# Mutating a minibinder against a bacterial cold-shock protein

Target, a bacterial cold-shock protein: MKETGTVKFFNEAKGFGFIKNEQGKDFFVHVSVLKGGTLNEGERVEFETREGKKGMEAFNVKVLG

Starting minibinder: MVEEVFNKLKDVILKLQIEGDEMSDAEILEYISKIDRYLAILEVLIEMEKGREKERLEKLYRILRSFWRQQKKFILRKLNQ

Predicted starting complex, target first:
């Protein structure tokens, strides 16, 4: 499922952060799930979600220009 | 010390996300317990910080706690079949 949201935190040196979707849910993101580039706090993103054994995941994260 | 605990917690969360589909239910429960413990440790360590660094860490801690509470609910629901 595709969603949009906002970067709430990203540590470029350690390669991780959090995004929040339109419903207020937080997702952990690692640099490996980005479609390219990096993330900056406050940026809007498009991303996909999937449900698995380990909970909800965000992947294919992309900054919306 | 607080940064080391944040880094260890990040690594555990990441490993769960990458390898979780390969984990047994028992392994997943062990990771839940470990993450809960790291969060408890972080709360104590952050209380010992001062100034703007404390404020920054508290903001990150609230996001992390919100994320983890949501994820734990999903994980436990999936395990409870």
């Amino acid at each position: 499922m595709k969603e949009t949201g906002t970067v709430k935190f990203f540590n470029e040196a350690k390669g991780f952060g959090f995004i929040k979707n339109e419903q207020g849910k937080d997702f952990f993101v690692h640099v490996s799930v980005l479609k390219g580039g990096t993330l900056n706090e406050g940026e809007r993103v498009e991303f996909e979600t999937r449900e698995g054994k380990k909970g909800m995941e965000a992947f294919n994260v992309k900054v919306l220009g | 010390m607080v940064e080391e605990v944040f880094n260890k917690l990040k690594d555990v969360i990441l490993k769960l996300q990458i390898e979780g589909d390969e984990m047994s239910d028992a392994e997943i429960l062990e990771y839940i317990s470990k993450i809960d413990r790291y969060l408890a440790i972080l709360e104590v360590l952050i209380e010992m910080e001062k100034g703007r660094e404390k404020e920054r860490l508290e903001k990150l801690y609230r996001i992390l706690r919100s994320f983890w509470r949501q994820q734990k609910k999903f994980i436990l629901r999936k395990l409870n079949q």

All structures and outcomes here are computed estimates, not measurements.

## The aromatic face and its surroundings

Q: Is the binder mutation F67Q predicted to be deleterious to binding?

A: Yes, it is predicted to be deleterious, so the starting design remains the parent, the best design so far. Phe67, on binder helix 3, rests against the target's Phe18, Asp26, Phe27 and Phe28. Glutamine yields no reliable pose, suggesting that a polar amide is a poor substitute for a ring on this largely aromatic surface.

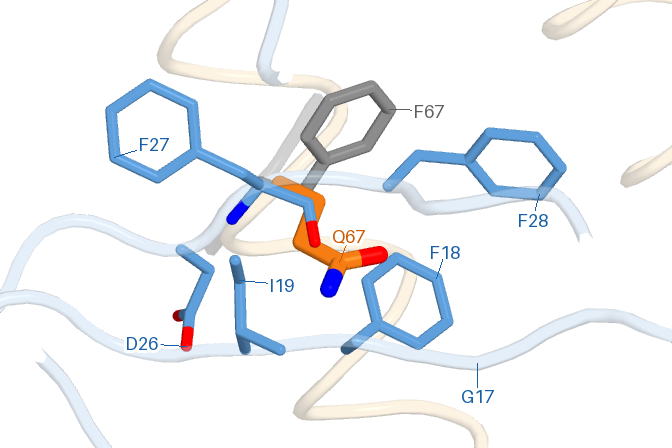
F67Q is overlaid on the parent's pose, with the old side chain gray, the new one orange, and target residues including Phe18, Asp26 and Phe28 blue. Here and below, any dashes link polar atoms that lie close in one sampled model; only those that persist from model to model count as bonds in the text.

Q: Imagine a binder that differs from the parent only by Q17I. How would its affinity compare?

A: Its predicted affinity is lower. Gln17, on binder helix 1, touches target Phe28. Isoleucine might seem a natural partner for that ring, but the variant cannot be placed with confidence. Its branching close to the backbone may fit poorly here.

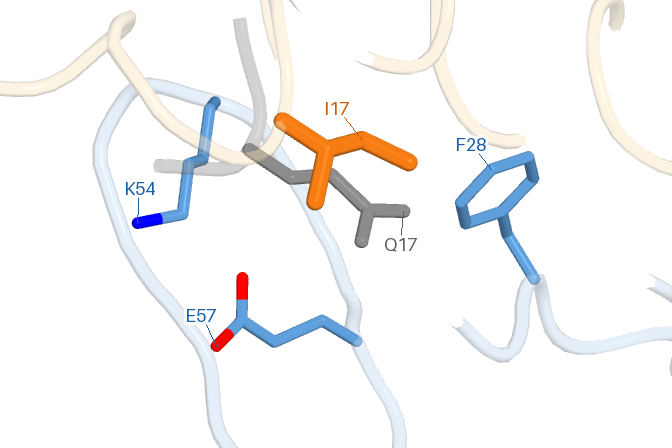
Q17I is shown with target Phe28, Lys54 and Glu57.

Q: Does S24W help or hurt?

A: Neither, by prediction, and the parent stays. Ser24, in a binder loop, only grazes target Lys53, and tryptophan finds no lasting partner. Elsewhere, binder Phe74 gains target Glu51 and Gly55, while binder Gln17 leaves target Phe28.

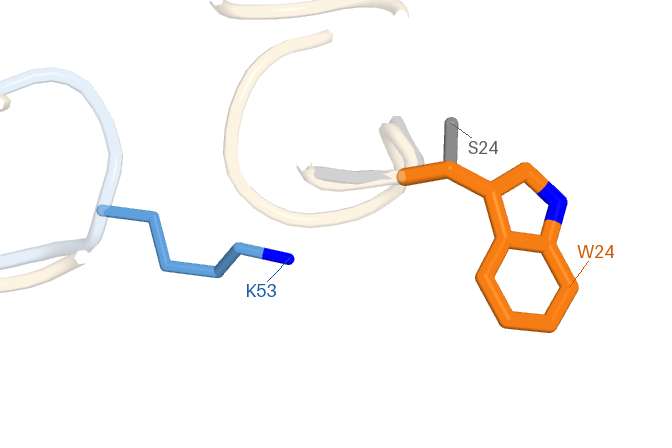
S24W is shown with target Lys53.

Q: Is binding preserved in the L14G variant?

A: No, modelled binding is reduced. Leu14, on binder helix 1, lies against target Phe28 and His30, and glycine leaves the pose uncertain. Losing the nonpolar side chain and loosening the helix could both contribute.

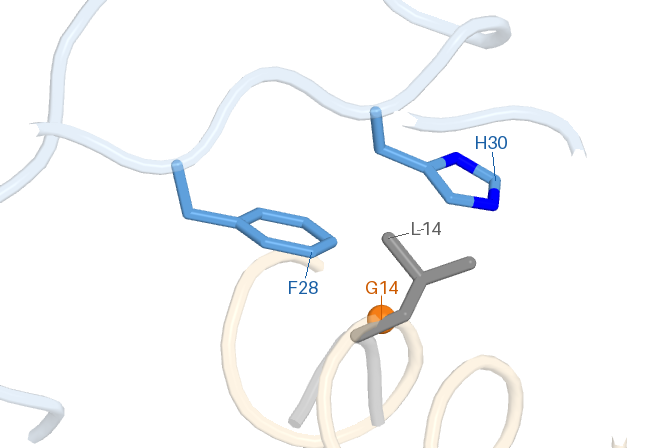
L14G is shown with target Phe28 and His30.

Q: What is the expected binding outcome of I63D+Q70R?

A: Binding is expected to diminish. On binder helix 3, Ile63 meets target Phe18 and Gln70 meets target Lys25. No dependable pose emerges for the variant. A carboxylate beside an aromatic ring and a positive charge beside lysine are both plausible liabilities, but their effects cannot be separated.

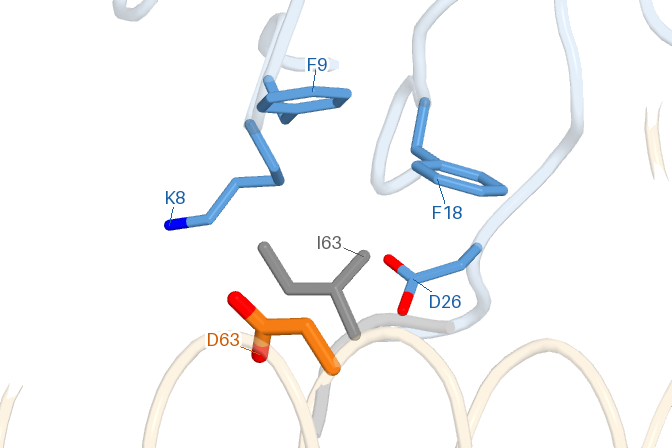
I63D is shown with target Lys8, Phe9, Phe18 and Asp26.

Q: Does Q17G sacrifice predicted binding strength?

A: No, predicted strength improves greatly, and this variant becomes the parent. Where glutamine touched target Phe28, glycine hydrogen-bonds through its backbone to target Lys54. Binder Lys10, Ile13 and Leu14 also leave Phe28. Binder Lys10 now reaches target Phe9 and Lys14, and binder Asp11 forms a salt bridge with that same Lys14. Removing the side chain probably lets helix 1 settle differently, outweighing glycine's usual cost in a helix.

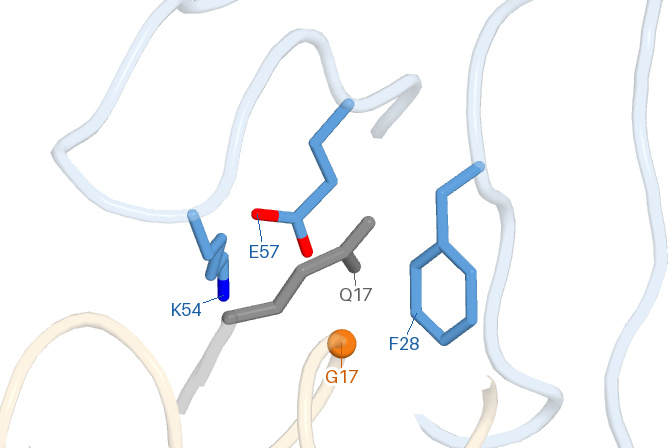
Q17G is shown with target Phe28, Lys54 and Glu57.

## The strands and the Lys54 loop

Q: Is Q70L deleterious to modelled binding?

A: Yes, the predicted loss is large. Binder Gln70 hydrogen-bonds to the target backbone at Gly24 and Asp26, and to the Asp26 side chain. Leucine's side chain can make none of these bonds, which may explain why no convincing pose appears.

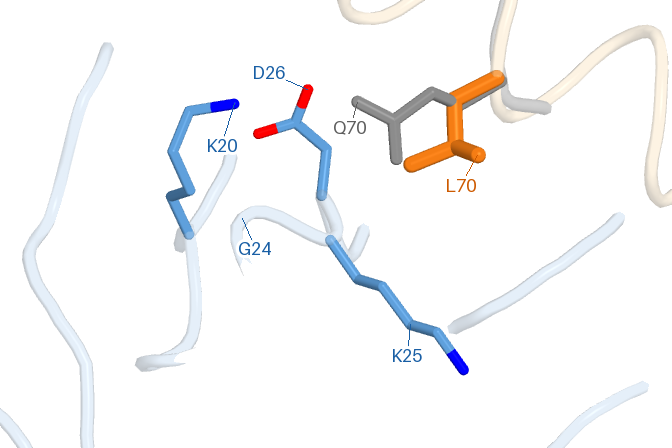
Q70L is overlaid on the parent's pose beside target Lys20, Gly24, Lys25 and Asp26.

Q: Suppose the parent acquires I13Y+L64F. How would its affinity compare?

A: Computed affinity is much lower. Binder position 13 trades target Phe16 for Phe28 and Lys54, bonding to the latter's backbone. Binder position 64, on helix 3, keeps target Phe18 but trades Phe9 for Phe16 and Phe28. The pose shifts: binder Lys10 and Leu14 return to target Phe28, and binder Lys10 and Asp11 lose target Lys14. One or both larger rings may displace helix 1.

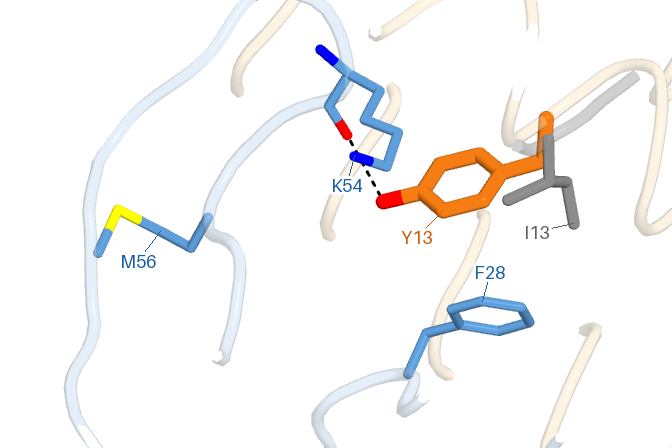
I13Y is shown with target Phe28, Lys54 and Met56, with the parent overlaid on the new pose.

Q: Does D21E help or hurt?

A: It is predicted to do neither and is not kept. Asp21, on binder helix 1, forms a salt bridge with target Lys54 and bonds to the backbone of target Lys53. Glutamate lacks that bridge but bonds to both lysines' backbones and reaches target Gly52. Binder Asp25 loses its bridge to target Lys53. Gains and losses appear to balance.

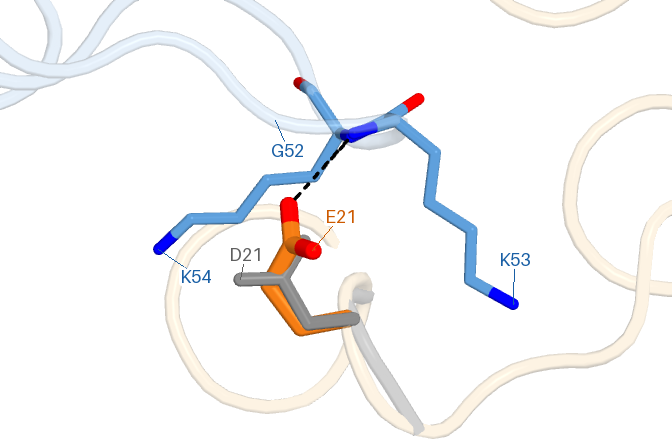
D21E is shown with target Gly52, Lys53 and Lys54.

Q: Is binding preserved in the F67Y variant?

A: No, predicted binding falls sharply. Tyrosine retains target Phe18, Asp26 and Phe28 and adds Phe27, so its own contacts do not explain the fall. Despite some gains elsewhere, binder Lys10 loses target Phe9 and Lys14, and binder Asp11 loses its salt bridge. The added hydroxyl may be hard to bury without disturbing the wider fit.

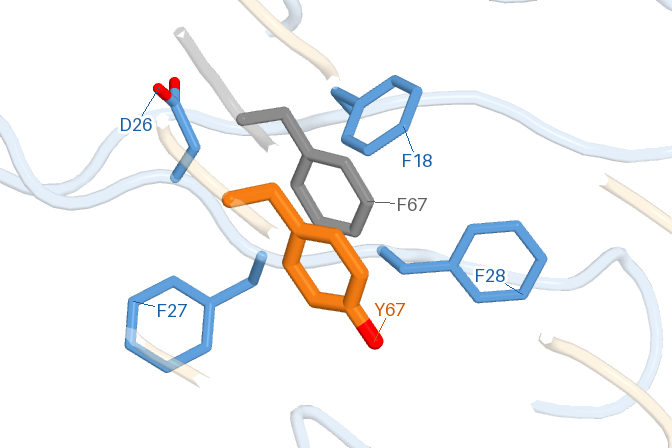
F67Y is shown with target Phe18, Asp26, Phe27 and Phe28.

## The edge around target Phe9

Q: What binding outcome is expected for K10Q?

A: Improved binding is expected, and this variant becomes the parent. Binder Gln10 keeps lysine's contacts with target Lys14 and Phe16, gives up Phe9, and hydrogen-bonds to target Asn11. A neutral amide plausibly suits this spot by adding a bond and removing a positive charge near Lys14. On binder helix 3, Ile63 takes over target Phe9 from Leu64, and Ser66 replaces Gln70 in bonding to the side chain of target Asp26.

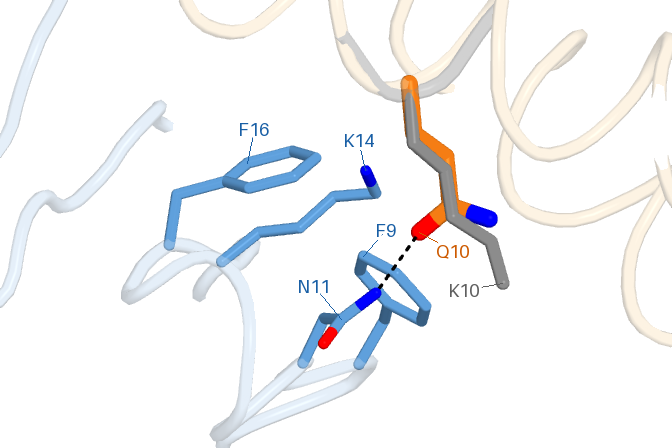
K10Q is shown with target Phe9, Asn11, Lys14 and Phe16.

Q: Does I63M sacrifice computed binding strength?

A: No, computed strength is preserved, and the parent stays. Binder Ile63 sits against target Phe9 and Phe18, whereas methionine only brushes target Lys8 and Phe18. Other changes may compensate: binder Leu64 switches from target Phe18 to Phe9, and binder Gln70 regains its bond to the side chain of target Asp26.

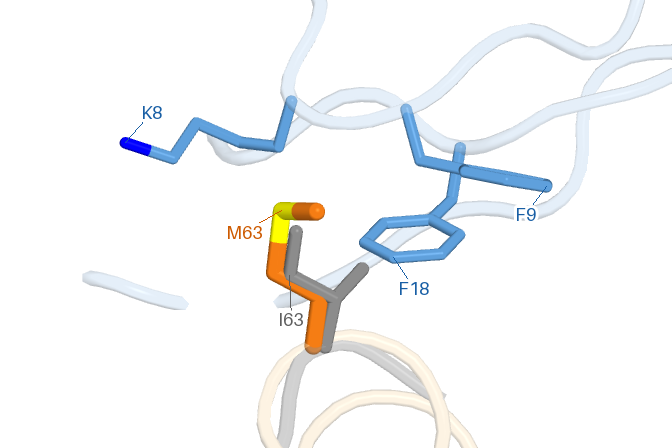
I63M is shown with target Lys8, Phe9 and Phe18.

## The target segment from Glu51 to Glu57

Q: Is D11P+Q71V predicted to be deleterious?

A: Yes, predicted binding suffers greatly. Binder Asp11 pairs with target Lys14, while Gln71, on binder helix 3, lies against target Gly55 and Met56 and bonds to the Met56 backbone. The variant has no trustworthy pose. Proline removes a charge and can distort a helix, and valine lacks the bonding amide, so either or both could be responsible.

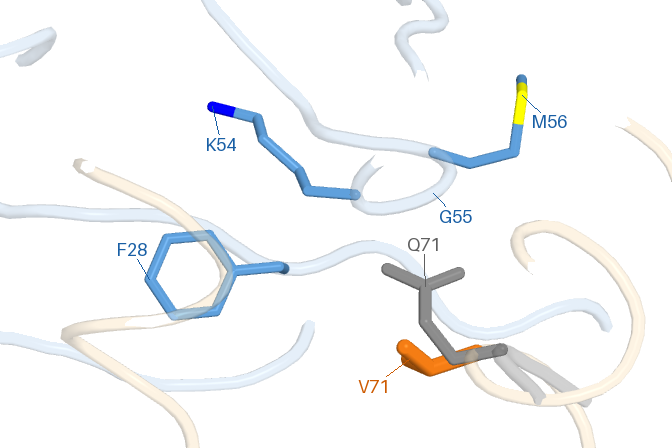
Q71V is overlaid on the parent's pose beside target Phe28, Lys54, Gly55 and Met56.

Q: Imagine the parent with only G17Y+D21E added. How would its affinity compare?

A: Modelled affinity is lower. Binder Tyr17 keeps glycine's backbone bond to target Lys54 and spreads across target Phe28, Lys54, Gly55 and Glu57. Binder Glu21 lacks aspartate's salt bridge to Lys54 and sits near the like-charged Glu57, while binder Asp25 loses target Lys53. The ring's added contacts bring no net benefit in this combination.

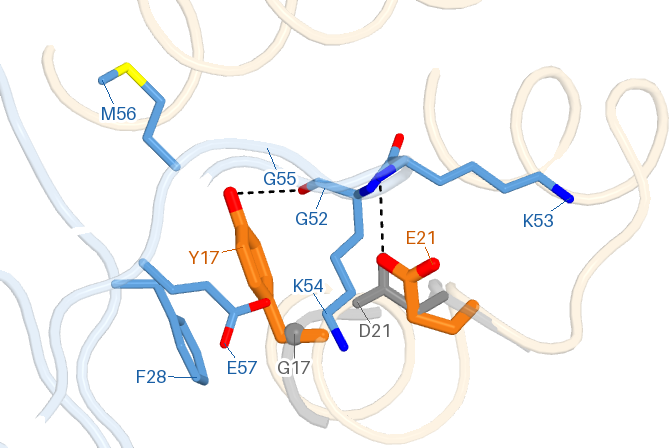
G17Y+D21E is shown with target residues including Phe28, Lys53, Lys54 and Glu57.

Q: Does D21E alone help or hurt this parent?

A: Neither, according to the prediction, so Asp21 stays in the binder. Glutamate keeps the backbone bonds to target Lys53 and Lys54 and reaches Gly52, but the binder's salt bridges to both lysines disappear. This points to Tyr17, alone or combined with Glu21, as the previous variant's problem.

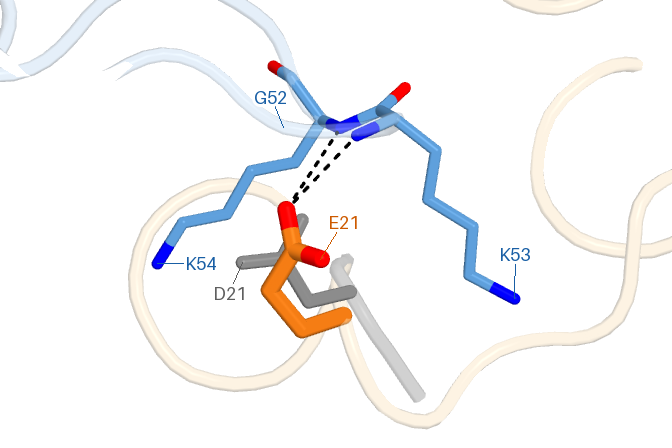
D21E is shown beside target Gly52, Lys53 and Lys54.

Q: Is binding preserved in the S66V+F74V variant?

A: It is predicted to be preserved and improved, and this variant becomes the parent. On binder helix 3, Val66 loses serine's hydrogen bond to target Asp26 and only skims target Lys20 and Asp26. Binder Val74 retains phenylalanine's contacts with target Glu51, Gly55 and Met56. Binder Ile63, Ile75 and Lys78 gain target Lys8, Lys53 and Glu51 respectively, although binder Asp21 loses its bonds to the target backbone. Less bulk at position 74 may let the helix nestle closer, but neither mutation is tested alone.

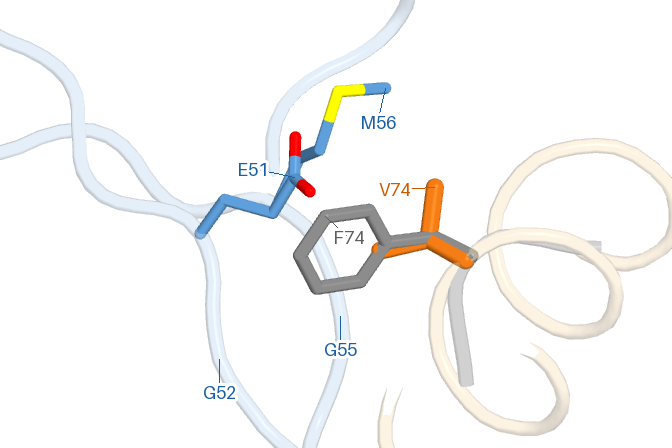
F74V is shown with target Glu51, Gly52, Gly55 and Met56.

## The whole interface

The best design carries K10Q+Q17G+S66V+F74V and is predicted, with a confidently modelled interface, to bind far better than the start.

Final sequence: MVEEVFNKLQDVILKLGIEGDEMSDAEILEYISKIDRYLAILEVLIEMEKGREKERLEKLYRILRVFWRQQKKVILRKLNQ

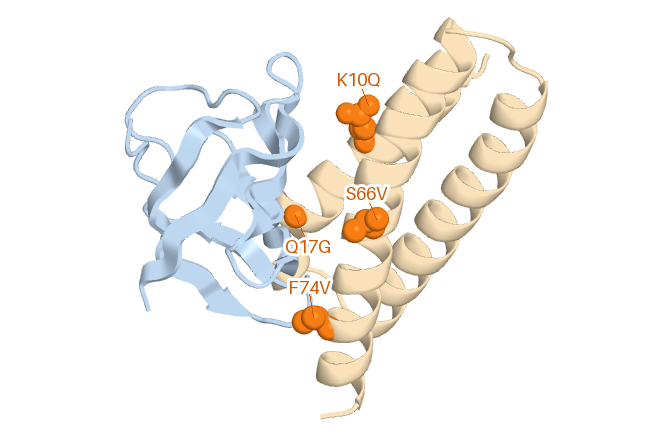
The final complex is shown with the target pale blue, the binder pale orange, and side chains that differ from the start as orange spheres.

The predictions favor a nonpolar core on binder helix 3, where Leu60, Ile63, Leu64 and Phe67 cover the target's Phe9, Phe18 and Phe28. Binder position 67 prefers phenylalanine to both glutamine and tyrosine, while position 63 tolerates methionine. Beside this core, binder Gln70 and Gln71 supply amides that bond to the target backbone, though only Gln70 is tested alone. Valines at binder positions 66 and 74 are favored as a pair.

On binder helix 1, the predictions favor glycine at position 17, next to target Lys54, and a neutral amide at position 10, next to target Asn11. The best design also retains its Asp11 and Leu14 against target Lys14. Either acidic residue serves at binder position 21, and extra bulk at loop position 24 adds nothing.

The changes to avoid are larger side chains at binder position 17, glycine at 14, polar groups at 67 and leucine at 70, along with the pairs I63D+Q70R, I13Y+L64F and D11P+Q71V. No variant that introduces an aromatic ring improves predicted binding, which suggests that this target rewards well-seated helices more than added bulk.